Client: What surface does this nanobody cover on its target, ABC-three component system middle component 8 from Bacillales?

Consultant: It covers a short strand, the loop and helix on either side of it, and a neighbouring acidic stretch. All structures and outcomes here are computed predictions, with no experimental check.

Client: The target, possibly one domain of the full protein, is: MLIPHKYMNLEKSVLKMSGSIIEVFLNNKTIEFDYLFKIIERKYGIEIYELFIPSLSLLYCLGKINYIVEEDLLEWRNED

The starting nanobody is: EVQLVESGGGLVQAGGSLRLSCVASGIDISNNKMAWYRQPPGNERDWVATIRPDSTGYADSVKGRFTVSRDNAKNTLYLQMNSLEPEDTATYYCWDKLYQIWGQGTLVTVSS

Predicted structure:
């Protein structure tokens, strides 16, 4: 179901940022959380503060990334 | 001004050992989080080891074989690699969290 008012802009923005995060993982199997933040911040500026965690949460819920808590690393999840 | 330079890579037979160095200039690395990453030919870059002031961490694939250490007097990060396997063949990079900079890399080739 589409919600074509203000929530539609938020959903589009989260999907767009998630796509940019996926692009970073094309060359990185693992990456430092704060380094990924810096890469995405360069592209999205201040919007990162609202969108980054939801975008990561989407990818996590889709089974695309894991978080390695003790090292603060994000890992791309290839076919297991 | 700030620079990381890796060295110590080369060709080694499986089962062998190498020690990689990462010399820092323009910064004091004594209390920085630093890490080693590696990128196999044609593949993605992947985390290897991290050193913090009070701890170290290792990827499962290298635990027990690799040791990260730091010599504050020489401002140098090390990676001791033992029991090398062909799968360890990669360009190895050091990384510093504070400055978020990478070295140029040093190639390690492990032949069977």
């Amino acid at each position: 179901m589409l919600i074509p008012h203000k929530y539609m802009n938020l959903e589009k923005s989260v999907l767009k940022m998630s796509g940019s995060i996926i692009e970073v993982f094309l060359n990185n199997k693992t990456i430092e959380f704060d380094y990924l933040f810096k890469i995405i911040e360069r592209k999205y500026g201040i919007e990162i503060y609202e969108l980054f965690i939801p975008s990561l949460s989407l990818l996590y819920c889709l089974g695309k990334i894991n978080y390695i808590v003790e090292e603060d690393l994000l890992e791309w999840r290839n076919e297991d | 001004e700030v620079q990381l330079v890796e060295s110590g890579g080369g060709l080694v037979q499986a089962g062998g050992s190498l020690r990689l160095s990462c010399v820092a200039s323009g910064i004091d690395i004594s209390n920085n989080k630093m890490a080693w990453y590696r990128q196999p030919p044609g593949n993605e870059r992947d985390w290897v080891a991290t050193i913090r002031p009070d701890s170290t961490g290792y990827a499962d694939s290298v635990k027990g074989r690799f040791t990260v250490s730091r010599d504050n007097a020489k401002n140098t990060l090390y990676l001791q690699m033992n029991s090398l396997e062909p799968e360890d063949t990669a360009t190895y990079y050091c990384w510093d969290k504070l400055y978020q900079i990478w070295g140029q890399g040093t190639l390690v080739t492990v032949s069977s």

Consultant: Numbering is sequential along each chain, with no antibody scheme. The binder's framework lies along target N27 to E32, with R45 pairing backbone to backbone. Its CDR loops reach target E32, D34, K38 and E71.

Client: Binder Q100, in CDR3, rests against target K38. Is the Q100→M variant predicted to bind worse than the starting design?

Consultant: No, it is predicted to bind better, and is carried forward. M100 touches both D34 and K38, while binder W95 gains contact with target Y35. Methionine's flexible, nonpolar chain probably suits the carbon portions of those charged residues.

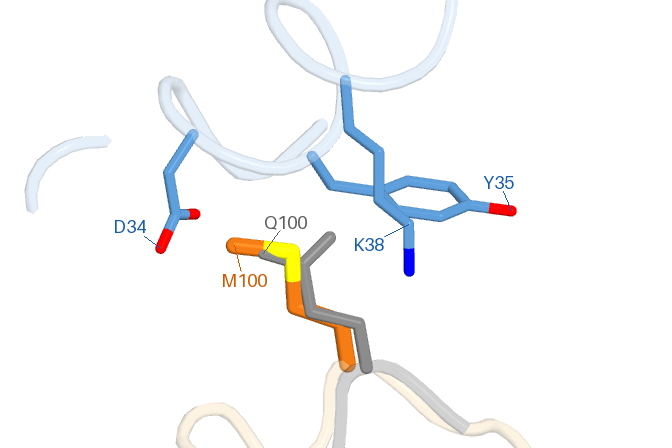
Q100→M near target D34, Y35 and K38, with the old side chain gray, the new one orange and target residues blue. Dashes in these pictures mark polar contacts in a single prediction; the text follows the consensus of the predictions, so the two can differ.

Client: With M100 lying on target D34 and K38, is predicted binding lower or higher after M100→I?

Consultant: Lower. Isoleucine touches Y35 and K38 and forms a backbone hydrogen bond with K38, but leaves D34. Despite new polar contacts elsewhere, binder W102 loses its hydrogen bond to Y35. The shorter, branched chain may fit less well.

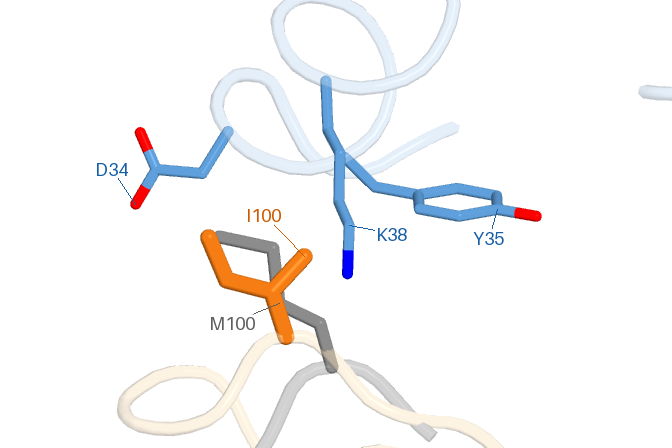
M100→I with target D34, Y35 and K38.

Client: Binder G57, in CDR2, only grazes target E71. Would G57→R likely compromise the hold?

Consultant: Unlikely; the predicted hold stays about the same, so glycine remains. Arginine lies against E70 and E71 and forms a salt bridge with E71, and hydrogen bonds appear elsewhere. These additions bring no clear benefit, perhaps because binder R52 already pairs with E71.

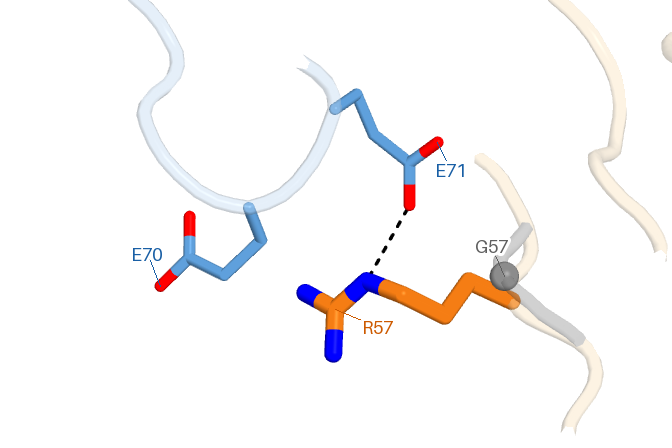
G57→R with target E70 and E71.

Client: Binder T50, also in CDR2, has only marginal contact with target E71. Is T50→P expected to bind worse than the best design so far?

Consultant: Yes, far worse in the prediction. Proline still just brushes E71, but binder K33 loses its salt bridge to E32 and its hydrogen bond to the E71 backbone. New polar contacts to E32 do not compensate. Proline may distort the structure supporting these neighbours.

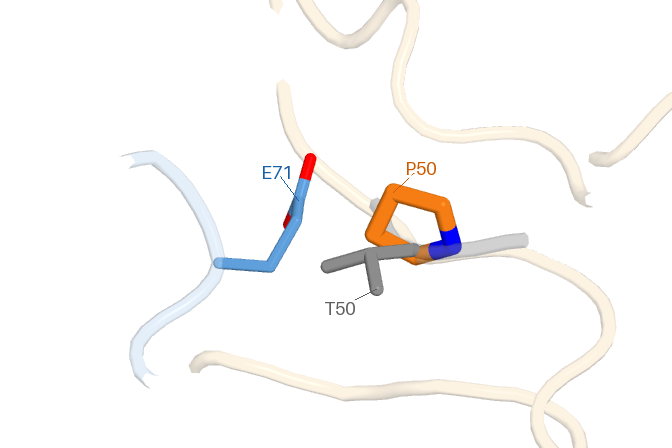
T50→P with target E71.

Client: Binder W95, in CDR3, sits against target E32 and Y35. Is modelled binding lower or higher after W95→V?

Consultant: Much lower. No reliable bound arrangement emerges, so there are no new contacts to describe. Valine is presumably too small to span both residues.

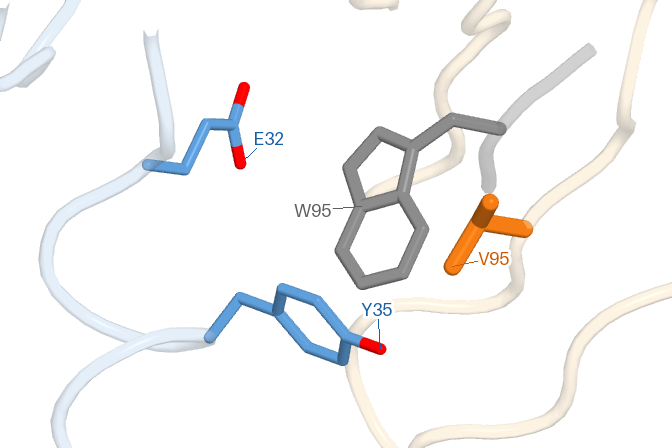
W95→V with target E32 and Y35.

Client: Binder R52, in CDR2, forms a salt bridge with target E71 and a hydrogen bond to the E70 backbone. Would R52→G likely compromise the hold?

Consultant: Yes, the predicted hold weakens severely, and the binder's placement becomes uncertain. Glycine has no side chain to make either interaction, which suggests that arginine anchors this edge.

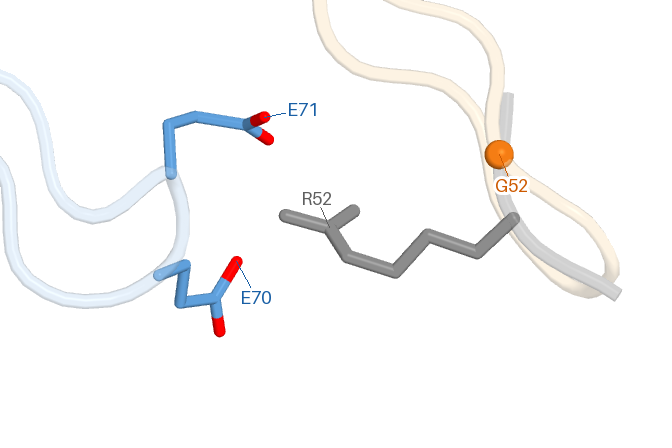
R52→G with target E70 and E71.

Client: Back at binder W95, on target E32 and Y35, is W95→H predicted to bind worse than the best design so far?

Consultant: Yes, it is expected to be far worse, with no dependable docking. Histidine is aromatic, but its smaller, more polar ring probably cannot supply tryptophan's broad face.

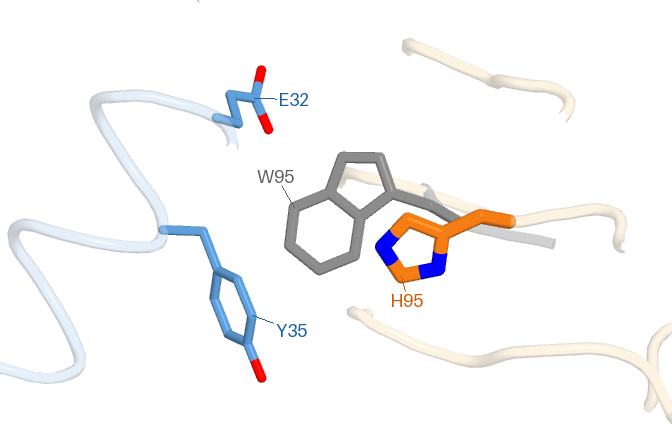
W95→H with target E32 and Y35.

Client: For that same contact with target E32 and Y35, is computed binding lower or higher after W95→I?

Consultant: Far lower, and the complex is left unresolved. Isoleucine is hydrophobic but branched and compact, so nonpolar character alone seems insufficient.

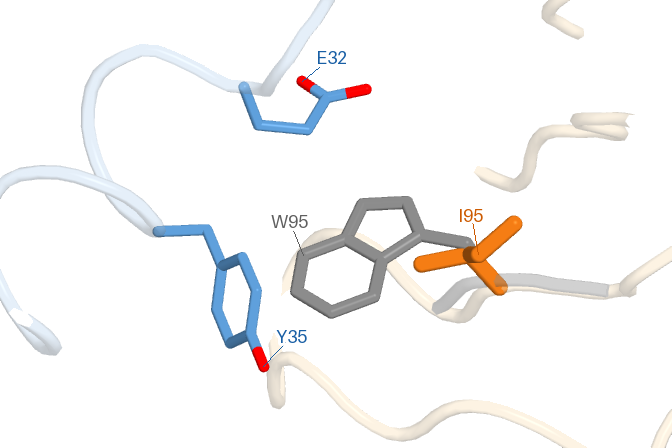
W95→I laid onto the earlier design's pose, with target E32 and Y35.

Client: Binder M100 touches target D34 and K38. Would M100→K likely compromise the hold?

Consultant: Yes, the predicted hold is weaker. Lysine keeps both contacts and adds a salt bridge with D34, while binder Y37 stops packing against E32. Placing a positive charge beside target K38 may cost more than the bridge returns.

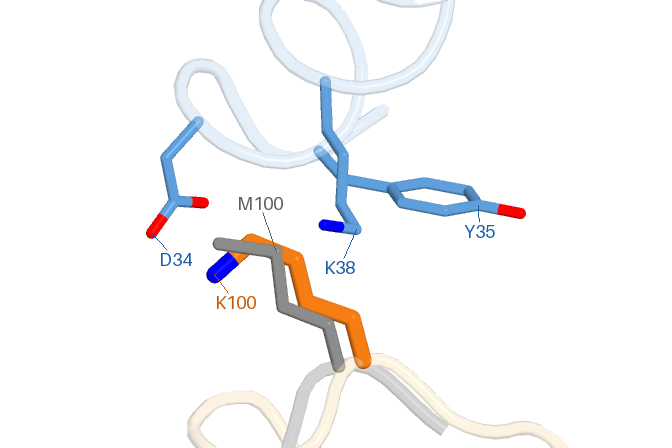
M100→K with target D34, Y35 and K38.

Client: Binder W95 lies against the acidic E32 and aromatic Y35 of the target. Is W95→K expected to bind worse than the best design so far?

Consultant: Yes, far worse by prediction, with no convincing binding position. Lysine could in principle pair with E32, but a thin, charged chain appears a poor substitute for a wide ring.

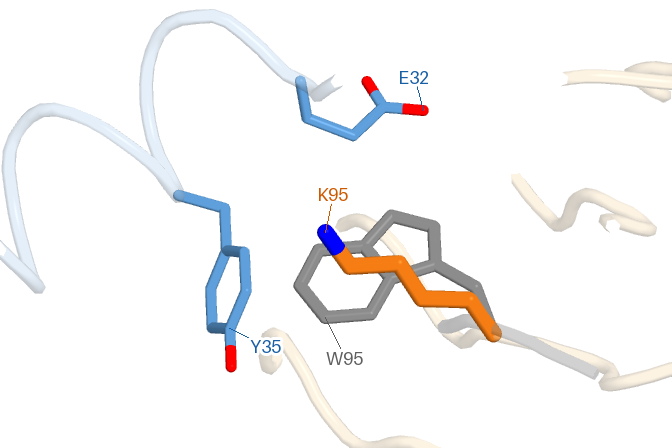
W95→K laid onto the earlier design's pose, with target E32 and Y35.

Client: Binder G57 hardly reaches target E71. Is predicted binding lower or higher after G57→Q?

Consultant: Lower. Glutamine rests on E71 and binder T50 gains a hydrogen bond to it, but binder Y37 loses its packing on E32. Replacing glycine may carry a cost that arginine's charge offsets and neutral glutamine cannot.

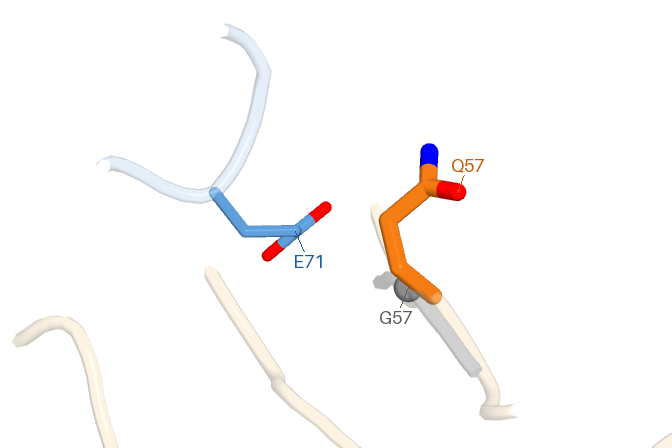
G57→Q with target E71.

Client: Would W95→T, at the binder's contact with target E32 and Y35, likely compromise the hold?

Consultant: Yes, the computed hold is much weaker, and no trustworthy complex forms. Threonine offers a hydroxyl but probably leaves most of tryptophan's space empty.

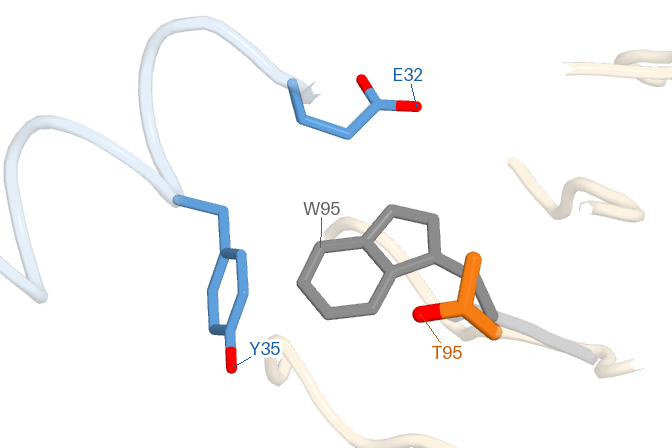
W95→T laid onto the earlier design's pose, with target E32 and Y35.

Client: Binder S30, in CDR1, makes no consistent contact with the target. Is S30→K predicted to bind worse than the best design so far?

Consultant: No, the prediction is about equivalent, and serine stays. Lysine also finds no lasting partner, probably because it lies outside the interface. Binder W95 loses contact with Y35, without an evident effect.

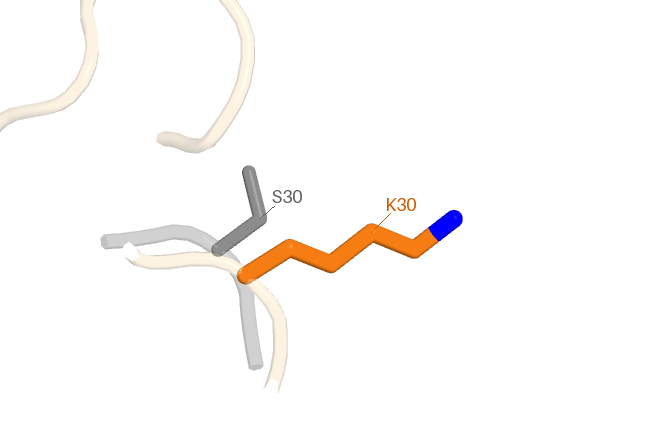
S30→K, with no target residue close enough to be drawn.

Client: Binder K97, in CDR3, forms a salt bridge with target D34. Is modelled binding lower or higher after K97→N?

Consultant: Higher, so the best design so far now carries N97 with M100. Asparagine hydrogen-bonds to D34. Binder Y37 gains a hydrogen bond to the E32 backbone, and binder Q39 gains one to N27. The shorter, neutral chain may let the framework settle more snugly while still satisfying D34.

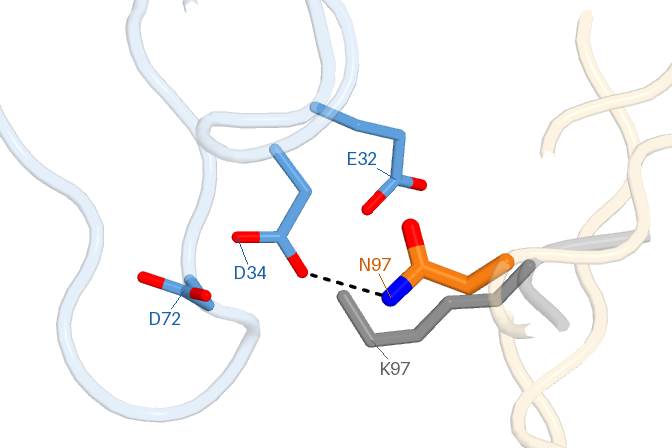
K97→N with target E32, D34 and D72.

Client: In that design, binder R52 still engages target E71 and the E70 backbone. Would R52→E likely compromise the hold?

Consultant: Yes, the predicted loss is large, with no clear placement on the target. Like glycine, glutamate cannot make arginine's interactions, and it probably adds repulsion from this acidic stretch.

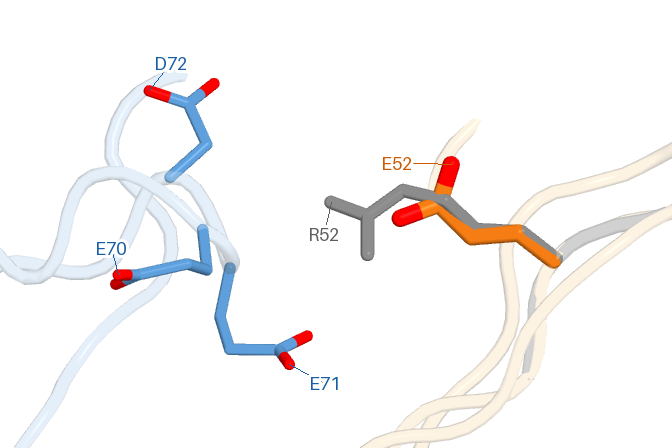
R52→E laid onto the earlier design's pose, with target E70, E71 and D72.

Client: Binder T50 just skims target E71. Is T50→M expected to bind worse than the best design so far?

Consultant: Yes, it is predicted to be far worse, and its docking is unreliable. Threonine's slight contact does not explain this. Taken with proline, the result suggests a confined position that tolerates little change in shape.

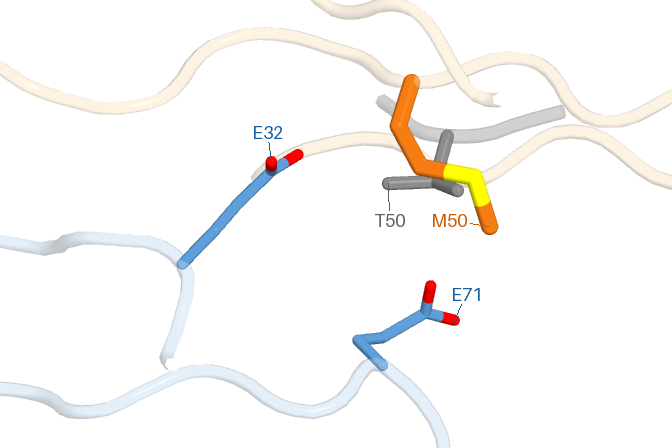
T50→M with target E32 and E71.

Client: Binder S30 still has no stable target partner. With N97 present, is predicted binding lower or higher after S30→K?

Consultant: Neither; essentially the same, so it is not adopted. Lysine again makes no regular contact, consistent with a peripheral position. A backbone hydrogen bond between binder R45 and target T30 disappears, with little apparent consequence.

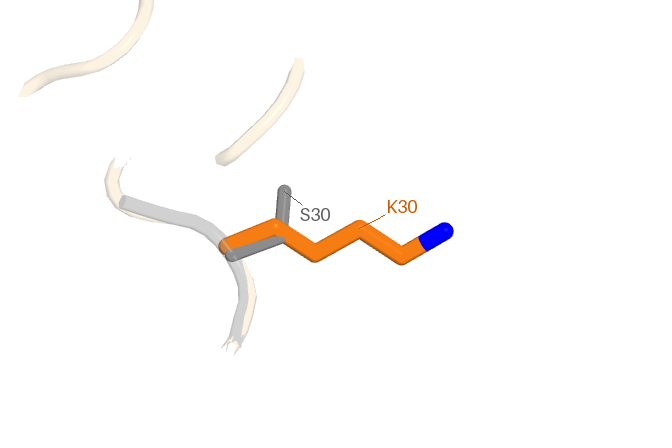
S30→K in the N97 design, with no target residue near enough to draw.

Client: Binder W95 still covers target E32 and Y35. Would W95→H likely compromise the hold in the N97 design?

Consultant: Yes, the predicted hold weakens, though less severely than before. Histidine keeps Y35 but loses E32, which binder W47 now touches. Binder K33 gains a salt bridge to D34 and loses the E71 backbone, while Q39 and R45 each lose a hydrogen bond. The smaller ring apparently lets the interface shift.

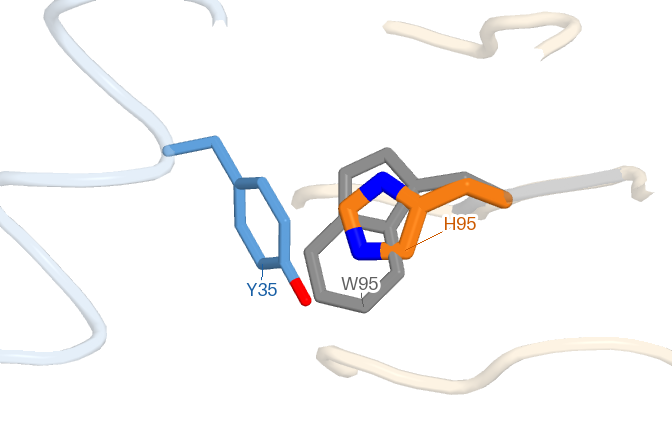
W95→H with target Y35, the old binder laid onto the new pose.

Client: Which design is best overall?

Consultant: The one carrying Q100→M and K97→N. It is predicted to bind far better than the start, and its interface is modelled with confidence.

Its sequence is: EVQLVESGGGLVQAGGSLRLSCVASGIDISNNKMAWYRQPPGNERDWVATIRPDSTGYADSVKGRFTVSRDNAKNTLYLQMNSLEPEDTATYYCWDNLYMIWGQGTLVTVSS

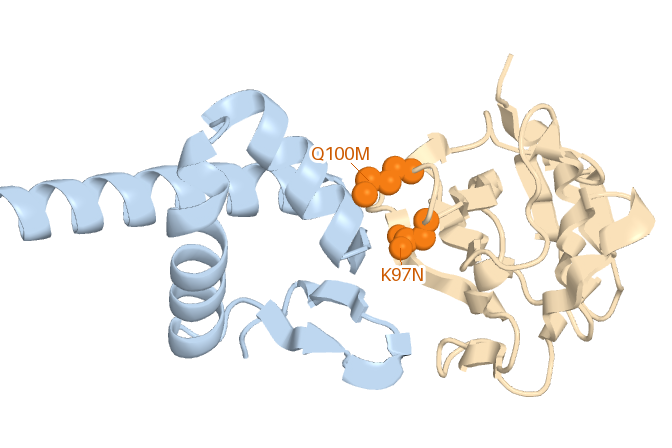
The whole final complex, with the target pale blue, the binder pale orange and the side chains that differ from the start as orange spheres.

Client: What does this target want from a binder?

Consultant: The predictions favor a broad aromatic at binder 95, specifically tryptophan, across target E32 and Y35, and arginine at 52 against E70 and E71. Beside the target's helix, they favor neutral side chains: asparagine at 97 to hydrogen-bond with D34, and flexible methionine at 100 across D34 and K38. Threonine at 50 is worth keeping despite its slight contact.

The rest of the modelled interface comes from binder K33 and Y37 on E32, Q39 and E44 to W47 along N27 to T30, W47 on E71 and L73, and W102 on Y35. None of these is replaced, so their preferences remain unknown.

The predictions argue against smaller side chains at 95, glycine or glutamate at 52, proline or methionine at 50, isoleucine or lysine at 100, and glutamine at 57. They also discourage adding positive charge simply because the surface is acidic: new salt bridges from 57 and 100 bring no predicted gain, while trading the one at 97 for a hydrogen bond does.